A tyrosine stood out at this site on holo-[acyl-carrier-protein] synthase, from candidate division TM6 bacterium RIFCSPHIGHO2_12_FULL_32_22. It lay on a strand whose backbone was open to pairing, and the starting binder, a 126-residue nanobody, ran its CDR3 loop alongside.

Target sequence: MQIKIGCDLVNIERFKKSLENGGNLFLEKIFSPEELKNRNKIESLAGLFAAKEATFKALDITTDNWLNIRILKQKSGKPYLILDSIDLNFEYSCDISISHDGIYALAFVTFLIRE

Starting nanobody: QVQLVESGGGLVQAGGSLRLSCAASGNIYSILAMGWYRQTPGSQRELVATIHDLDNNDAGNTNYVDSVKGRFTISGDNAKNTVYLQMSSLKPEDTAVYYCNLLATRRGRSPTFLYWGQGTQVTVSS

A model of the two together, with the target as the first chain:
């Protein structure tokens, strides 16, 4: 049994500038249309970006997997994570928390892997 | 305890069809996603198809690997905690062990849990 953790802190203004410079091409590279549904606030997108970064760190995977990590919402509003094409052949549990306040967005991702 | 029971695999000639089923049972509060993966010896498991948001008219939101688009259809039956993979126009390169997985909650709380089935062999002869 292994515990894997990742966290990431994103400066919202720096993220906003990256989005402005890259436009829709940047947005579509990072986020699926499904993830963008009902998420049009910059702090929410920065939080989603942080959550994907935290997942890369937790699983020690390359950052060219942006669209292979989908972070969706349960009916309660709680986020959950689907791993496409990068699923490990292990059973696991996962928890994710995303927060933003002031000029920062923060995400934590934990995995408990049974092997 | 959660169990996934796969069925419907077997031997079929190229151009043929098979329908895989995967039924989930046990301590499940809600199903967030189900999927089908496949694996050949010496390779990692490859995504075939996923479905989530199953309680939205049972249609759900689906995703497919490019190599199966137009040939395979994933569907669900939320009332039975079951996912299906209809495979048509089968090719020898579709030969693999097919695994079902399930992303679920146990008590309406975090964390989420990923479970795997035991796998079912699909063999497509030329």
């Amino acid at each position: 049994m292994q515990i894997k953790i990742g966290c990431d802190l994103v400066n919202i203004e720096r993220f906003k500038k990256s989005l402005e410079n890259g436009g829709n091409l940047f947005l579509e590279k990072i986020f699926s249309p499904e993830e963008l549904k009902n998420r049009n606030k910059i702090e929410s997108l920065a939080g989603l970006f942080a959550a994907k970064e935290a997942t890369f760190k937790a699983l020690d995977i390359t950052t060219d997997n942006w669209l292979n990590i989908r972070i969706l919402k349960q009916k309660s509003g709680k986020p959950y994570l689907i791993l496409d094409s990068i699923d490990l052949n292990f059973e696991y549990s996962c928890d994710i928390s995303i927060s933003h306040d002031g000029i920062y967005a923060l995400a934590f991702v934990t995995f408990l892997i049974r092997e | 305890q959660v169990q996934l029971v796969e069925s419907g695999g077997g031997l079929v000639q190229a151009g043929g069809s098979l329908r895989l089923s995967c039924a989930a049972s046990g301590n499940i509060y809600s199903i967030l996603a189900m999927g089908w993966y496949r694996q050949t010896p010496g390779s990692q498991r490859e995504l075939v198809a996923t479905i989530h948001d199953l309680d939205n008219n049972d249609a759900g939101n689906t995703n497919y690997v490019d190599s199966v688009k137009g040939r395979f259809t994933i569907s669900g039956d939320n009332a039975k905690n079951t996912v299906y993979l209809q495979m048509s126009s089968l090719k020898p390169e579709d030969t693999a062990v097919y695994y079902c997985n399930l992303l679920a909650t146990r008590r309406g709380r975090s964390p989420t849990f990923l479970y795997w089935g035991q796998g079912t062999q699909v063999t497509v002869s030329s």

Residues are numbered sequentially along each chain, not by an antibody scheme. All structures and effects below were computed, and none was measured in an experiment.

The tyrosine was the target's Tyr92. It and nearby Cys94 paired with CDR3, while CDR1 and CDR2 covered the target's Glu34, Leu72, Gln74, Tyr80 and Ile82. Each design was built from and compared with the best so far, the incumbent. Swapped residues always belong to the binder, and the partners they touch to the target.

## Design 1: position 52

H52W replaced a CDR2 histidine that hydrogen-bonded to Glu34 and lay against Leu72 and Ile82. The swap was predicted to strengthen binding, and this design became the incumbent.

Trp52 gave up the hydrogen bond but still touched all these partners and also reached Arg70. Its broad ring probably covered the hydrophobic leucine and isoleucine more fully. In the binder's framework, Leu47 and Asn63 picked up the target's Asp84.

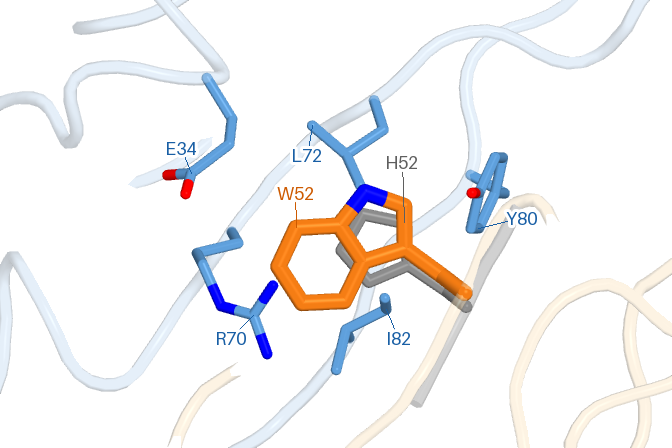
H52W, with the old side chain in gray, the new one in orange, and target residues Glu34, Arg70, Leu72, Tyr80 and Ile82 in blue. Each close-up shows one of several predicted models, with close polar atoms joined by dashes; the text goes by what most predictions agree on, which may be fewer bonds.

## Design 2: positions 52, 103 and 113

W52V shrank the new tryptophan, while L103N and F113T changed CDR3 residues resting on Tyr80 and Ser93, respectively. Predicted binding weakened, so the incumbent stayed.

Thr113 gained a hydrogen bond to Ser93, but Val52 only grazed its patch and Asn103 left Tyr80. The lost hydrophobic cover may have outweighed the new bond.

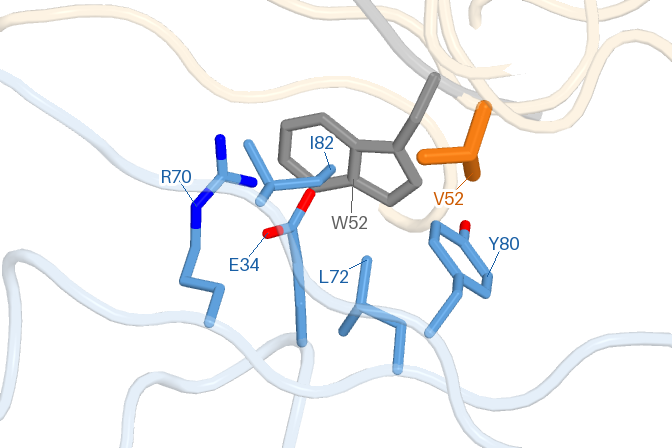
W52V beside the target's Glu34, Arg70, Leu72, Tyr80 and Ile82.

## Design 3: position 109

R109Y replaced a CDR3 arginine whose backbone hydrogen-bonded to Lys78. Binding was predicted to strengthen, and the swap was carried forward.

Tyr109 made no lasting contact itself. However, the binder's Ser110 now hydrogen-bonded to Lys78 and Asp95, and its Pro111 settled against Ser93. The benefit may therefore have been indirect, through a better-seated loop.

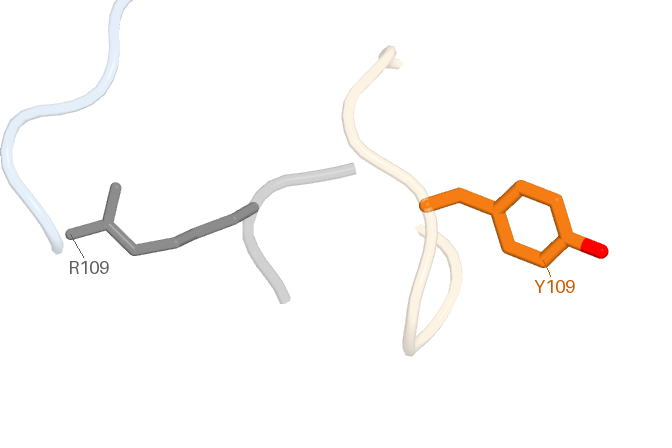
R109Y, with the old binder laid onto the new pose and no target residue near enough to draw.

## Design 4: positions 114 and 115

L114M changed the residue that paired with Tyr92 and leaned against it, and Y115I changed its neighbor, which lay on Glu91. Together they were predicted to strengthen binding, making a new incumbent.

Met114 and Ile115 kept the same contacts. Elsewhere, CDR2 gained a hold on the target's Gln74 and Lys75, while some framework contacts disappeared. Flexible methionine and strand-favoring isoleucine may have suited the paired segment, but neither could be credited alone.

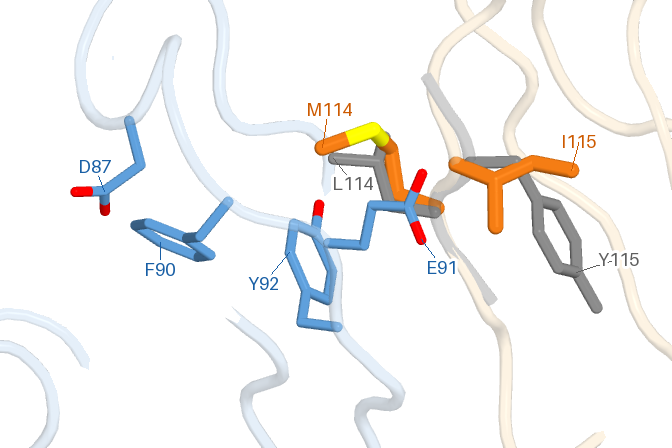
L114M and Y115I near the target's Asp87, Phe90, Glu91 and Tyr92.

## Design 5: positions 55, 112 and 113

D55G removed a CDR2 aspartate that touched Gln74 and hydrogen-bonded to the Lys75 backbone. T112D replaced the threonine paired with Cys94, and F113W enlarged a residue that by now only brushed Tyr92 and Ser93. The design was predicted to weaken binding greatly and was dropped.

No reliable pose emerged, so new contacts could not be read. One suspect was Asp112, since aspartate favors strands much less than threonine does.

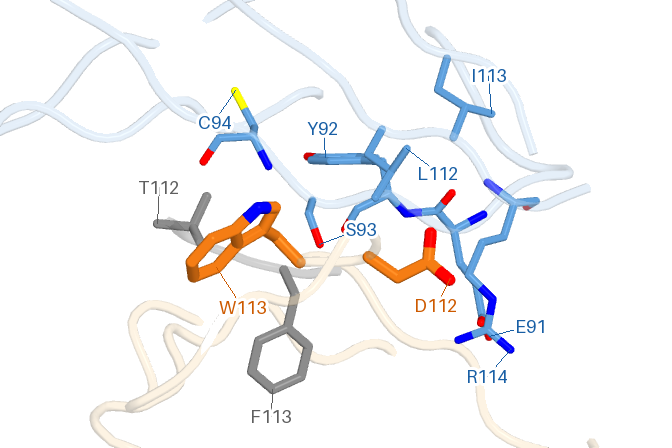
F113W and T112D laid onto the earlier design's pose, near the target's strand from Glu91 to Cys94.

## Design 6: position 104

A104F enlarged a CDR3 alanine that had no persistent partner. Predicted binding was essentially unchanged, and the incumbent remained.

Phe104 found no partner either. The binder gained contacts with the target's Arg70, Leu83 and Asp84 but lost its CDR2 hold on Gln74 and Lys75, apparently an even trade.

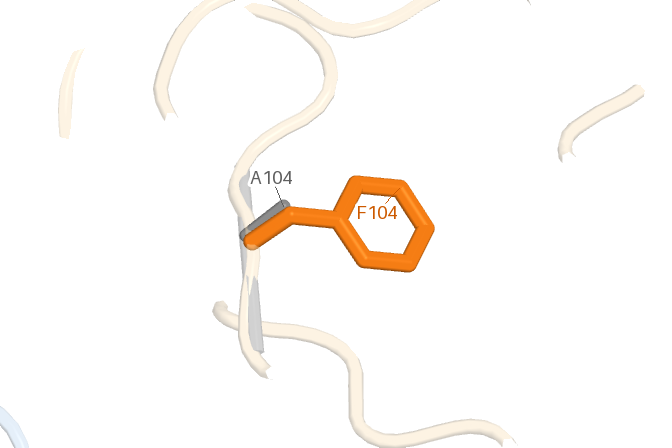
A104F, with no target residue close enough to show.

## Design 7: positions 104 and 113

A104Y put tyrosine in place of the same alanine, and F113I replaced the phenylalanine skimming Tyr92 and Ser93. The pair made no clear difference to predicted binding and was set aside.

Tyr104 stayed clear of the target, and Ile113 touched it as lightly as phenylalanine had. The binder's Asp55 exchanged its earlier contacts for a salt bridge with the target's Lys75, without evident benefit.

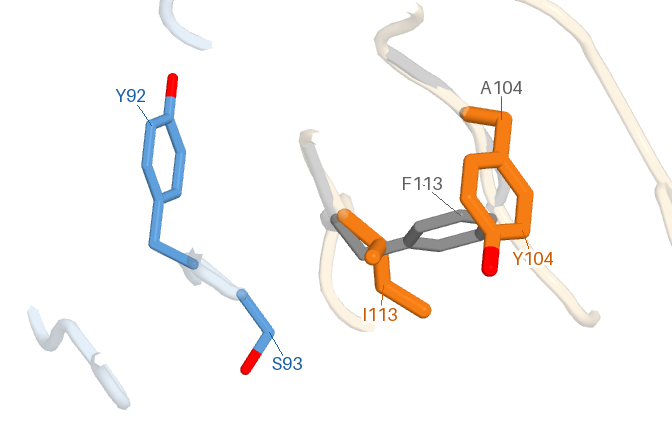
F113I and A104Y, with the target's Tyr92 and Ser93.

## Design 8: positions 52, 113 and 115

W52F reduced the ring lying on Arg70, Leu72 and Ile82. F113Y added a hydroxyl near Tyr92 and Ser93, and I115N made the residue on Glu91 polar. A large weakening of binding was predicted, and the incumbent held.

Phe52 still covered its patch, but Asn115 hardly met Glu91. Tyr113 now paired with the backbone of Tyr92, the role Met114 had held, and reached Leu83 and Leu88. This suggested that CDR3 had slipped along the target strand, so the new contacts may have signaled a poorer fit.

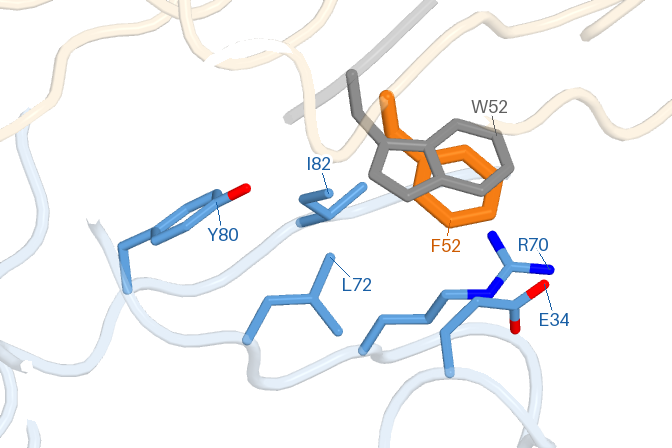
W52F among the target's Glu34, Arg70, Leu72, Tyr80 and Ile82.

## Design 9: positions 30 and 104

S30N in CDR1 was combined with A104Y, both at positions without a regular target contact. Binding was predicted to stay about the same, and the incumbent was retained.

Asn30 just reached Gln74, and Tyr104 again had no partner. The binder's Ala33, Tyr37 and Leu47 gained contacts with the target's Ile82, Leu83 and Asp84, respectively, perhaps offset by CDR2 releasing Gln74 and Lys75.

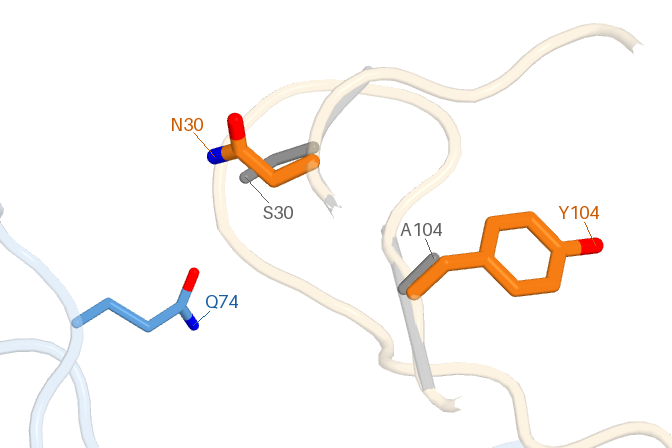
S30N and A104Y, with the target's Gln74.

## Design 10: positions 30, 104 and 113

S30N, A104Y and F113I were made together. Of the old residues, only Phe113 met the target, lightly, at Tyr92 and Ser93. This combination was predicted to strengthen binding and took over as the incumbent.

Asn30 and Tyr104 had no stable partners, and Ile113 remained peripheral. The gains and losses elsewhere matched those of design 9, so the contacts did not explain the result. Since both earlier pairs had been neutral, the benefit seemed to depend on the combination.

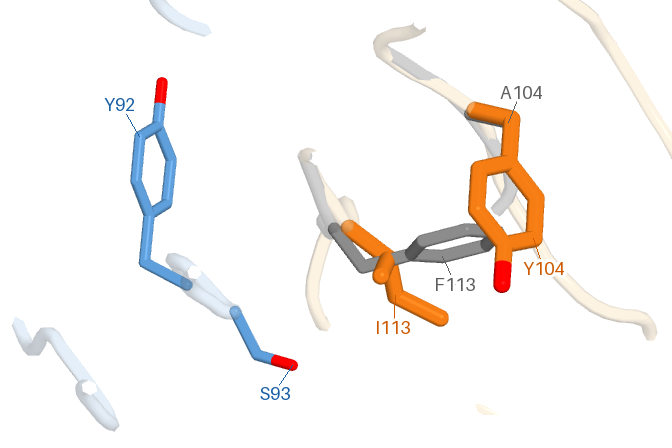
F113I and A104Y, shown with the target's Tyr92 and Ser93.

## Design 11: positions 50, 105 and 109

T50A removed a CDR2 hydroxyl bonded to Asp84, and T105N changed a CDR3 residue that grazed Gln74. Y109W replaced a tyrosine that, in this incumbent, lay on Ser93 and hydrogen-bonded to it. The swaps were predicted to weaken binding and were not kept.

Asn105 gained a hydrogen bond to Gln74, but Ala50 could make none to Asp84. Trp109 moved to Lys78, and the binder's Ser110 lost its side-chain bonds to Lys78 and Asp95. Disturbing this polar network probably cost more than was gained.

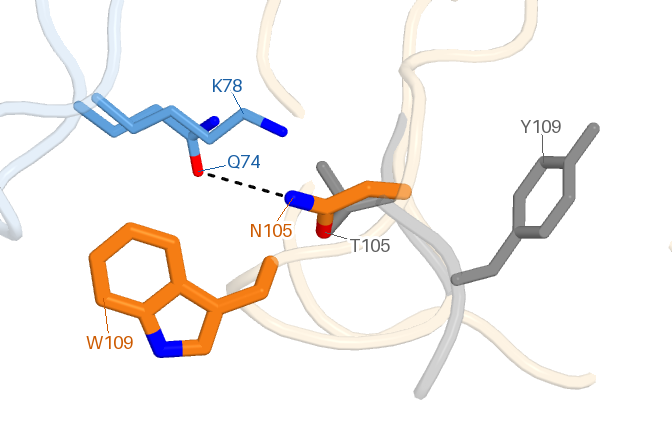
Y109W and T105N near the target's Gln74 and Lys78, with the old binder laid onto the new pose.

## Design 12: positions 32, 103 and 110

L32I and L103I altered leucines that lay on Tyr80, the first also touching Gln74. S110T added a methyl group to the serine bonded to Lys78 and Asp95. The prediction was weaker binding, leaving the incumbent in place.

Ile32 kept its partners, but Ile103 shifted to Ile82, and Thr110 touched Lys78 without hydrogen-bonding. Each swap introduced a branch next to the backbone, which may have mattered even though the chemistry changed little.

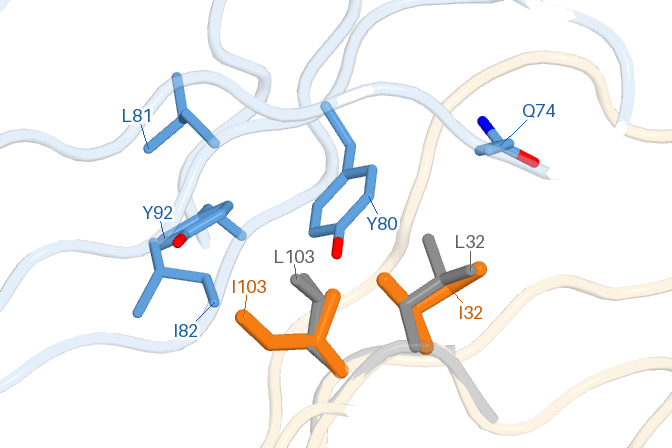
L103I and L32I near the target's Gln74, Tyr80, Leu81 and Ile82.

## Design 13: positions 109, 111 and 113

Y109V removed the ring and hydroxyl on Ser93, P111V replaced a proline lying along Ser93, Cys94 and Asp95, and I113A trimmed a marginal contact with Tyr92 and Ser93. Binding was predicted to weaken, and the design was discarded.

Val109 lost touch with the target, Val111 no longer reached Ser93, and Ala113 stayed marginal. The binder's Thr50 and Asn63 also lost their bonds to Asp84. Without the tyrosine and the rigid proline, the loop may have been less firmly positioned.

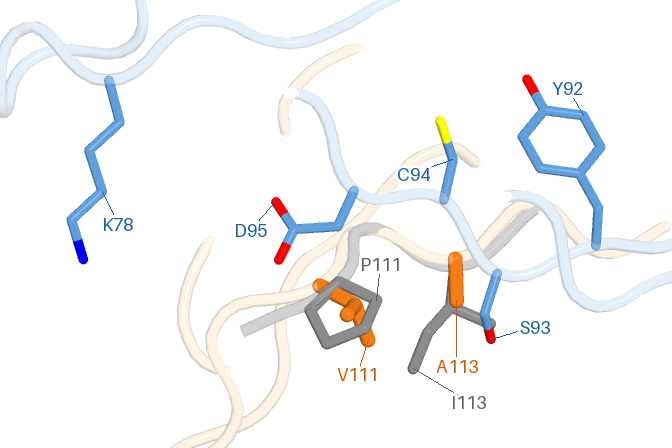
P111V and I113A alongside the target's Lys78 and its strand from Tyr92 to Asp95.

## Design 14: positions 110 and 112

S110G stripped away the side chain bonded to Lys78 and Asp95, while T112W put a bulky ring on the residue paired with Cys94. Predicted binding weakened sharply, and the incumbent stood.

The complex could not be modelled with confidence. Design 5, which also replaced Thr112, had ended the same way. That pointed to the threonine as an anchor, although it was never swapped alone.

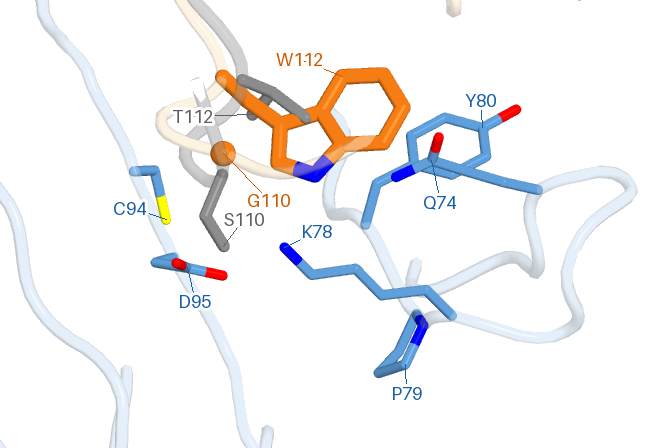
T112W and S110G laid onto the earlier design's pose, near the target's Lys78, Tyr80, Cys94 and Asp95.

## Design 15: position 110

S110E placed a negative charge where serine bridged Lys78 and Asp95. This lone swap was predicted to weaken binding and was not adopted.

Glu110 kept only the backbone bond to Lys78, and the binder's Tyr109 and Pro111 lost contact with Ser93. A small hydroxyl can serve both a lysine and an aspartate, whereas the longer glutamate probably fitted poorly and was repelled by Asp95.

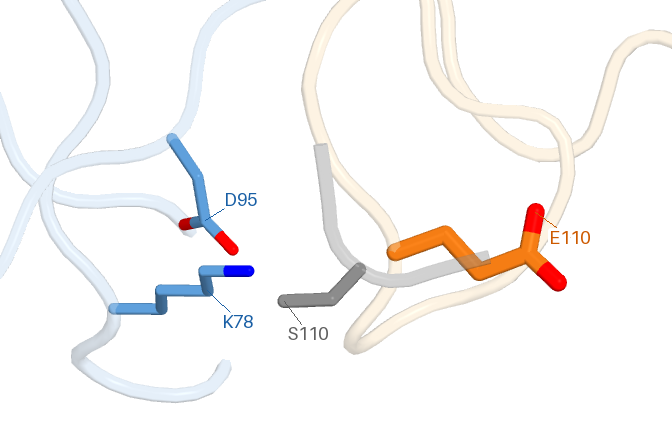
S110E with the target's Lys78 and Asp95.

## Design 16: positions 52, 113 and 114

W52H, I113F and M114L restored starting residues. Trp52 had spanned Glu34, Arg70, Leu72 and Ile82, Ile113 had skimmed Tyr92 and Ser93, and Met114 had paired with Tyr92. The reversions were predicted to weaken binding substantially, so none was kept.

Leu114 preserved the pairing and Phe113 rested on Ser93, but His52 reached only Leu72 and Ile82. The binder's Leu47, Thr50 and Asn63 all let go of Asp84. Given design 1, losing tryptophan probably accounted for part of the drop.

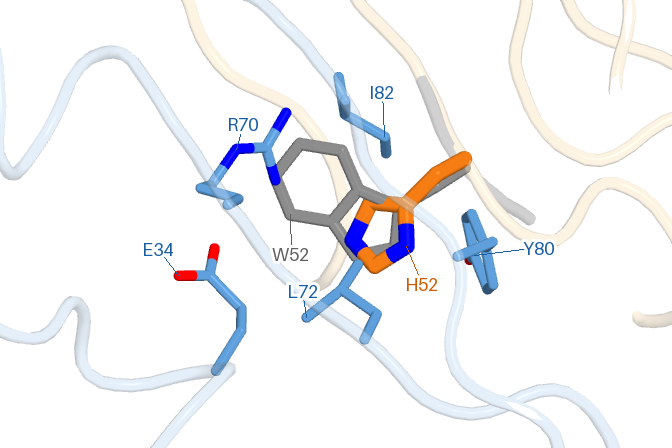
W52H facing the target's Glu34, Arg70, Leu72, Tyr80 and Ile82.

## Design 17: positions 32 and 105

L32V shortened the CDR1 leucine on Gln74 and Tyr80, and T105K put a positive charge at the residue grazing Gln74. Much weaker binding was predicted, and the incumbent carried on.

Val32 kept only Tyr80, while Lys105 brushed Gln74 and Lys78. The binder's Ala33 and Trp52 both lost Ile82. Shorter reach, repulsion between the lysines, or both may have unseated the loops.

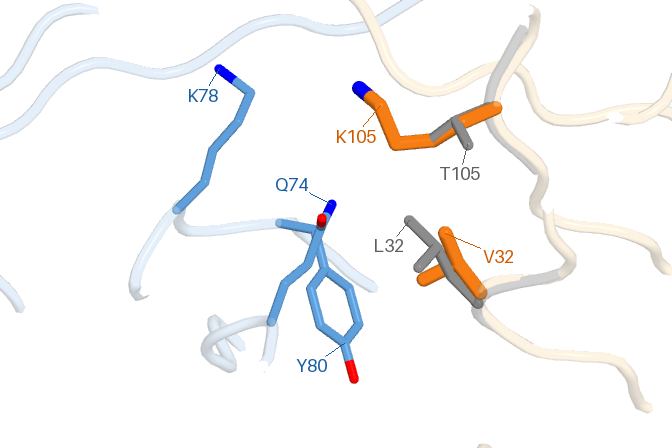
L32V and T105K near the target's Gln74, Lys78 and Tyr80.

## Design 18: position 52

W52P replaced the tryptophan covering Glu34, Arg70, Leu72 and Ile82. The swap was predicted to weaken binding and was left behind.

Pro52 touched only Leu72 and Ile82. Other binder residues formed hydrogen bonds to Arg70, but CDR3 lost contacts with Lys78 and Ser93. Proline probably offered too little surface and may also have strained the backbone.

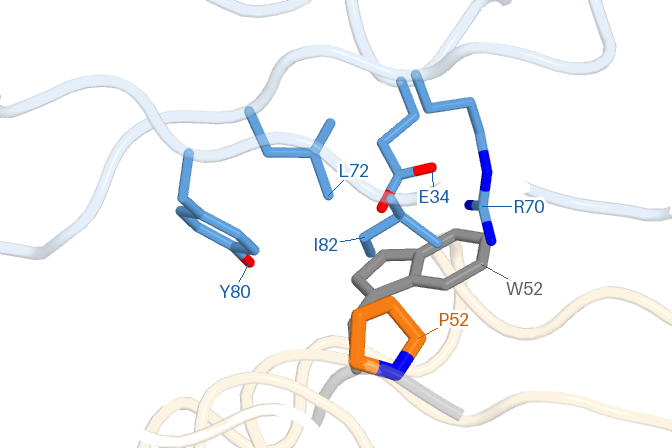
W52P next to the target's Glu34, Arg70, Leu72, Tyr80 and Ile82.

## The resulting nanobody

Design 10 was the best overall, carrying S30N, H52W, A104Y, R109Y, F113I, L114M and Y115I. It was predicted to bind far more strongly than the starting nanobody, with a confidently modelled interface.

Final sequence: QVQLVESGGGLVQAGGSLRLSCAASGNIYNILAMGWYRQTPGSQRELVATIWDLDNNDAGNTNYVDSVKGRFTISGDNAKNTVYLQMSSLKPEDTAVYYCNLLYTRRGYSPTIMIWGQGTQVTVSS

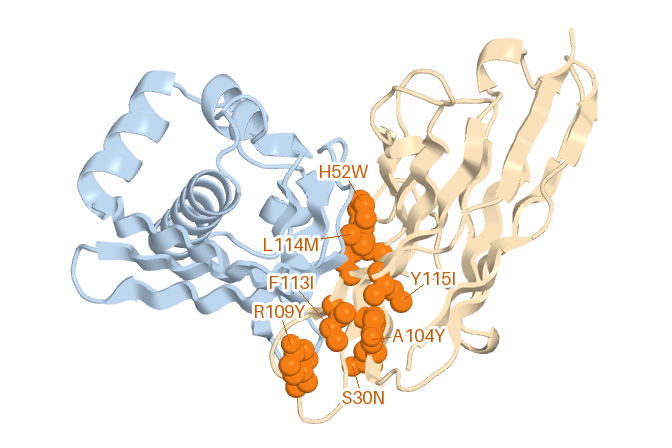
The whole final complex, with the target in pale blue, the binder in pale orange, and side chains that differ from the start as orange spheres.

## What the target wanted

The predictions favored a CDR3 that paired with the target's strand, with the binder's Thr112 opposite Cys94 and Met114 opposite Tyr92. Beside them, Ile115 lay on Glu91 and the untested framework Trp116 bonded to the target's backbone. The preceding stretch did best with Tyr109 on Ser93, a rigid Pro111, and a small, uncharged Ser110 bridging Lys78 and Asp95.

Over the target's Leu72 and Ile82, the predictions favored a large aromatic at binder position 52, where tryptophan beat histidine and proline in direct comparisons. They also favored keeping the binder's Leu32 and Leu103 on Tyr80 and its polar Thr50 and Asn63 on Asp84, though that evidence was indirect or came from combined swaps. Binder positions 30, 104 and 113 touched little, and their swaps helped only together.

The clearest things to avoid were a smaller residue at binder position 52 and glutamate at 110. Combined swaps also argued against replacing Thr112, shortening Leu32 and placing lysine near the target's Lys78. A new hydrogen bond was no guarantee of stronger predicted binding when hydrophobic cover or the seating of CDR3 was lost with it.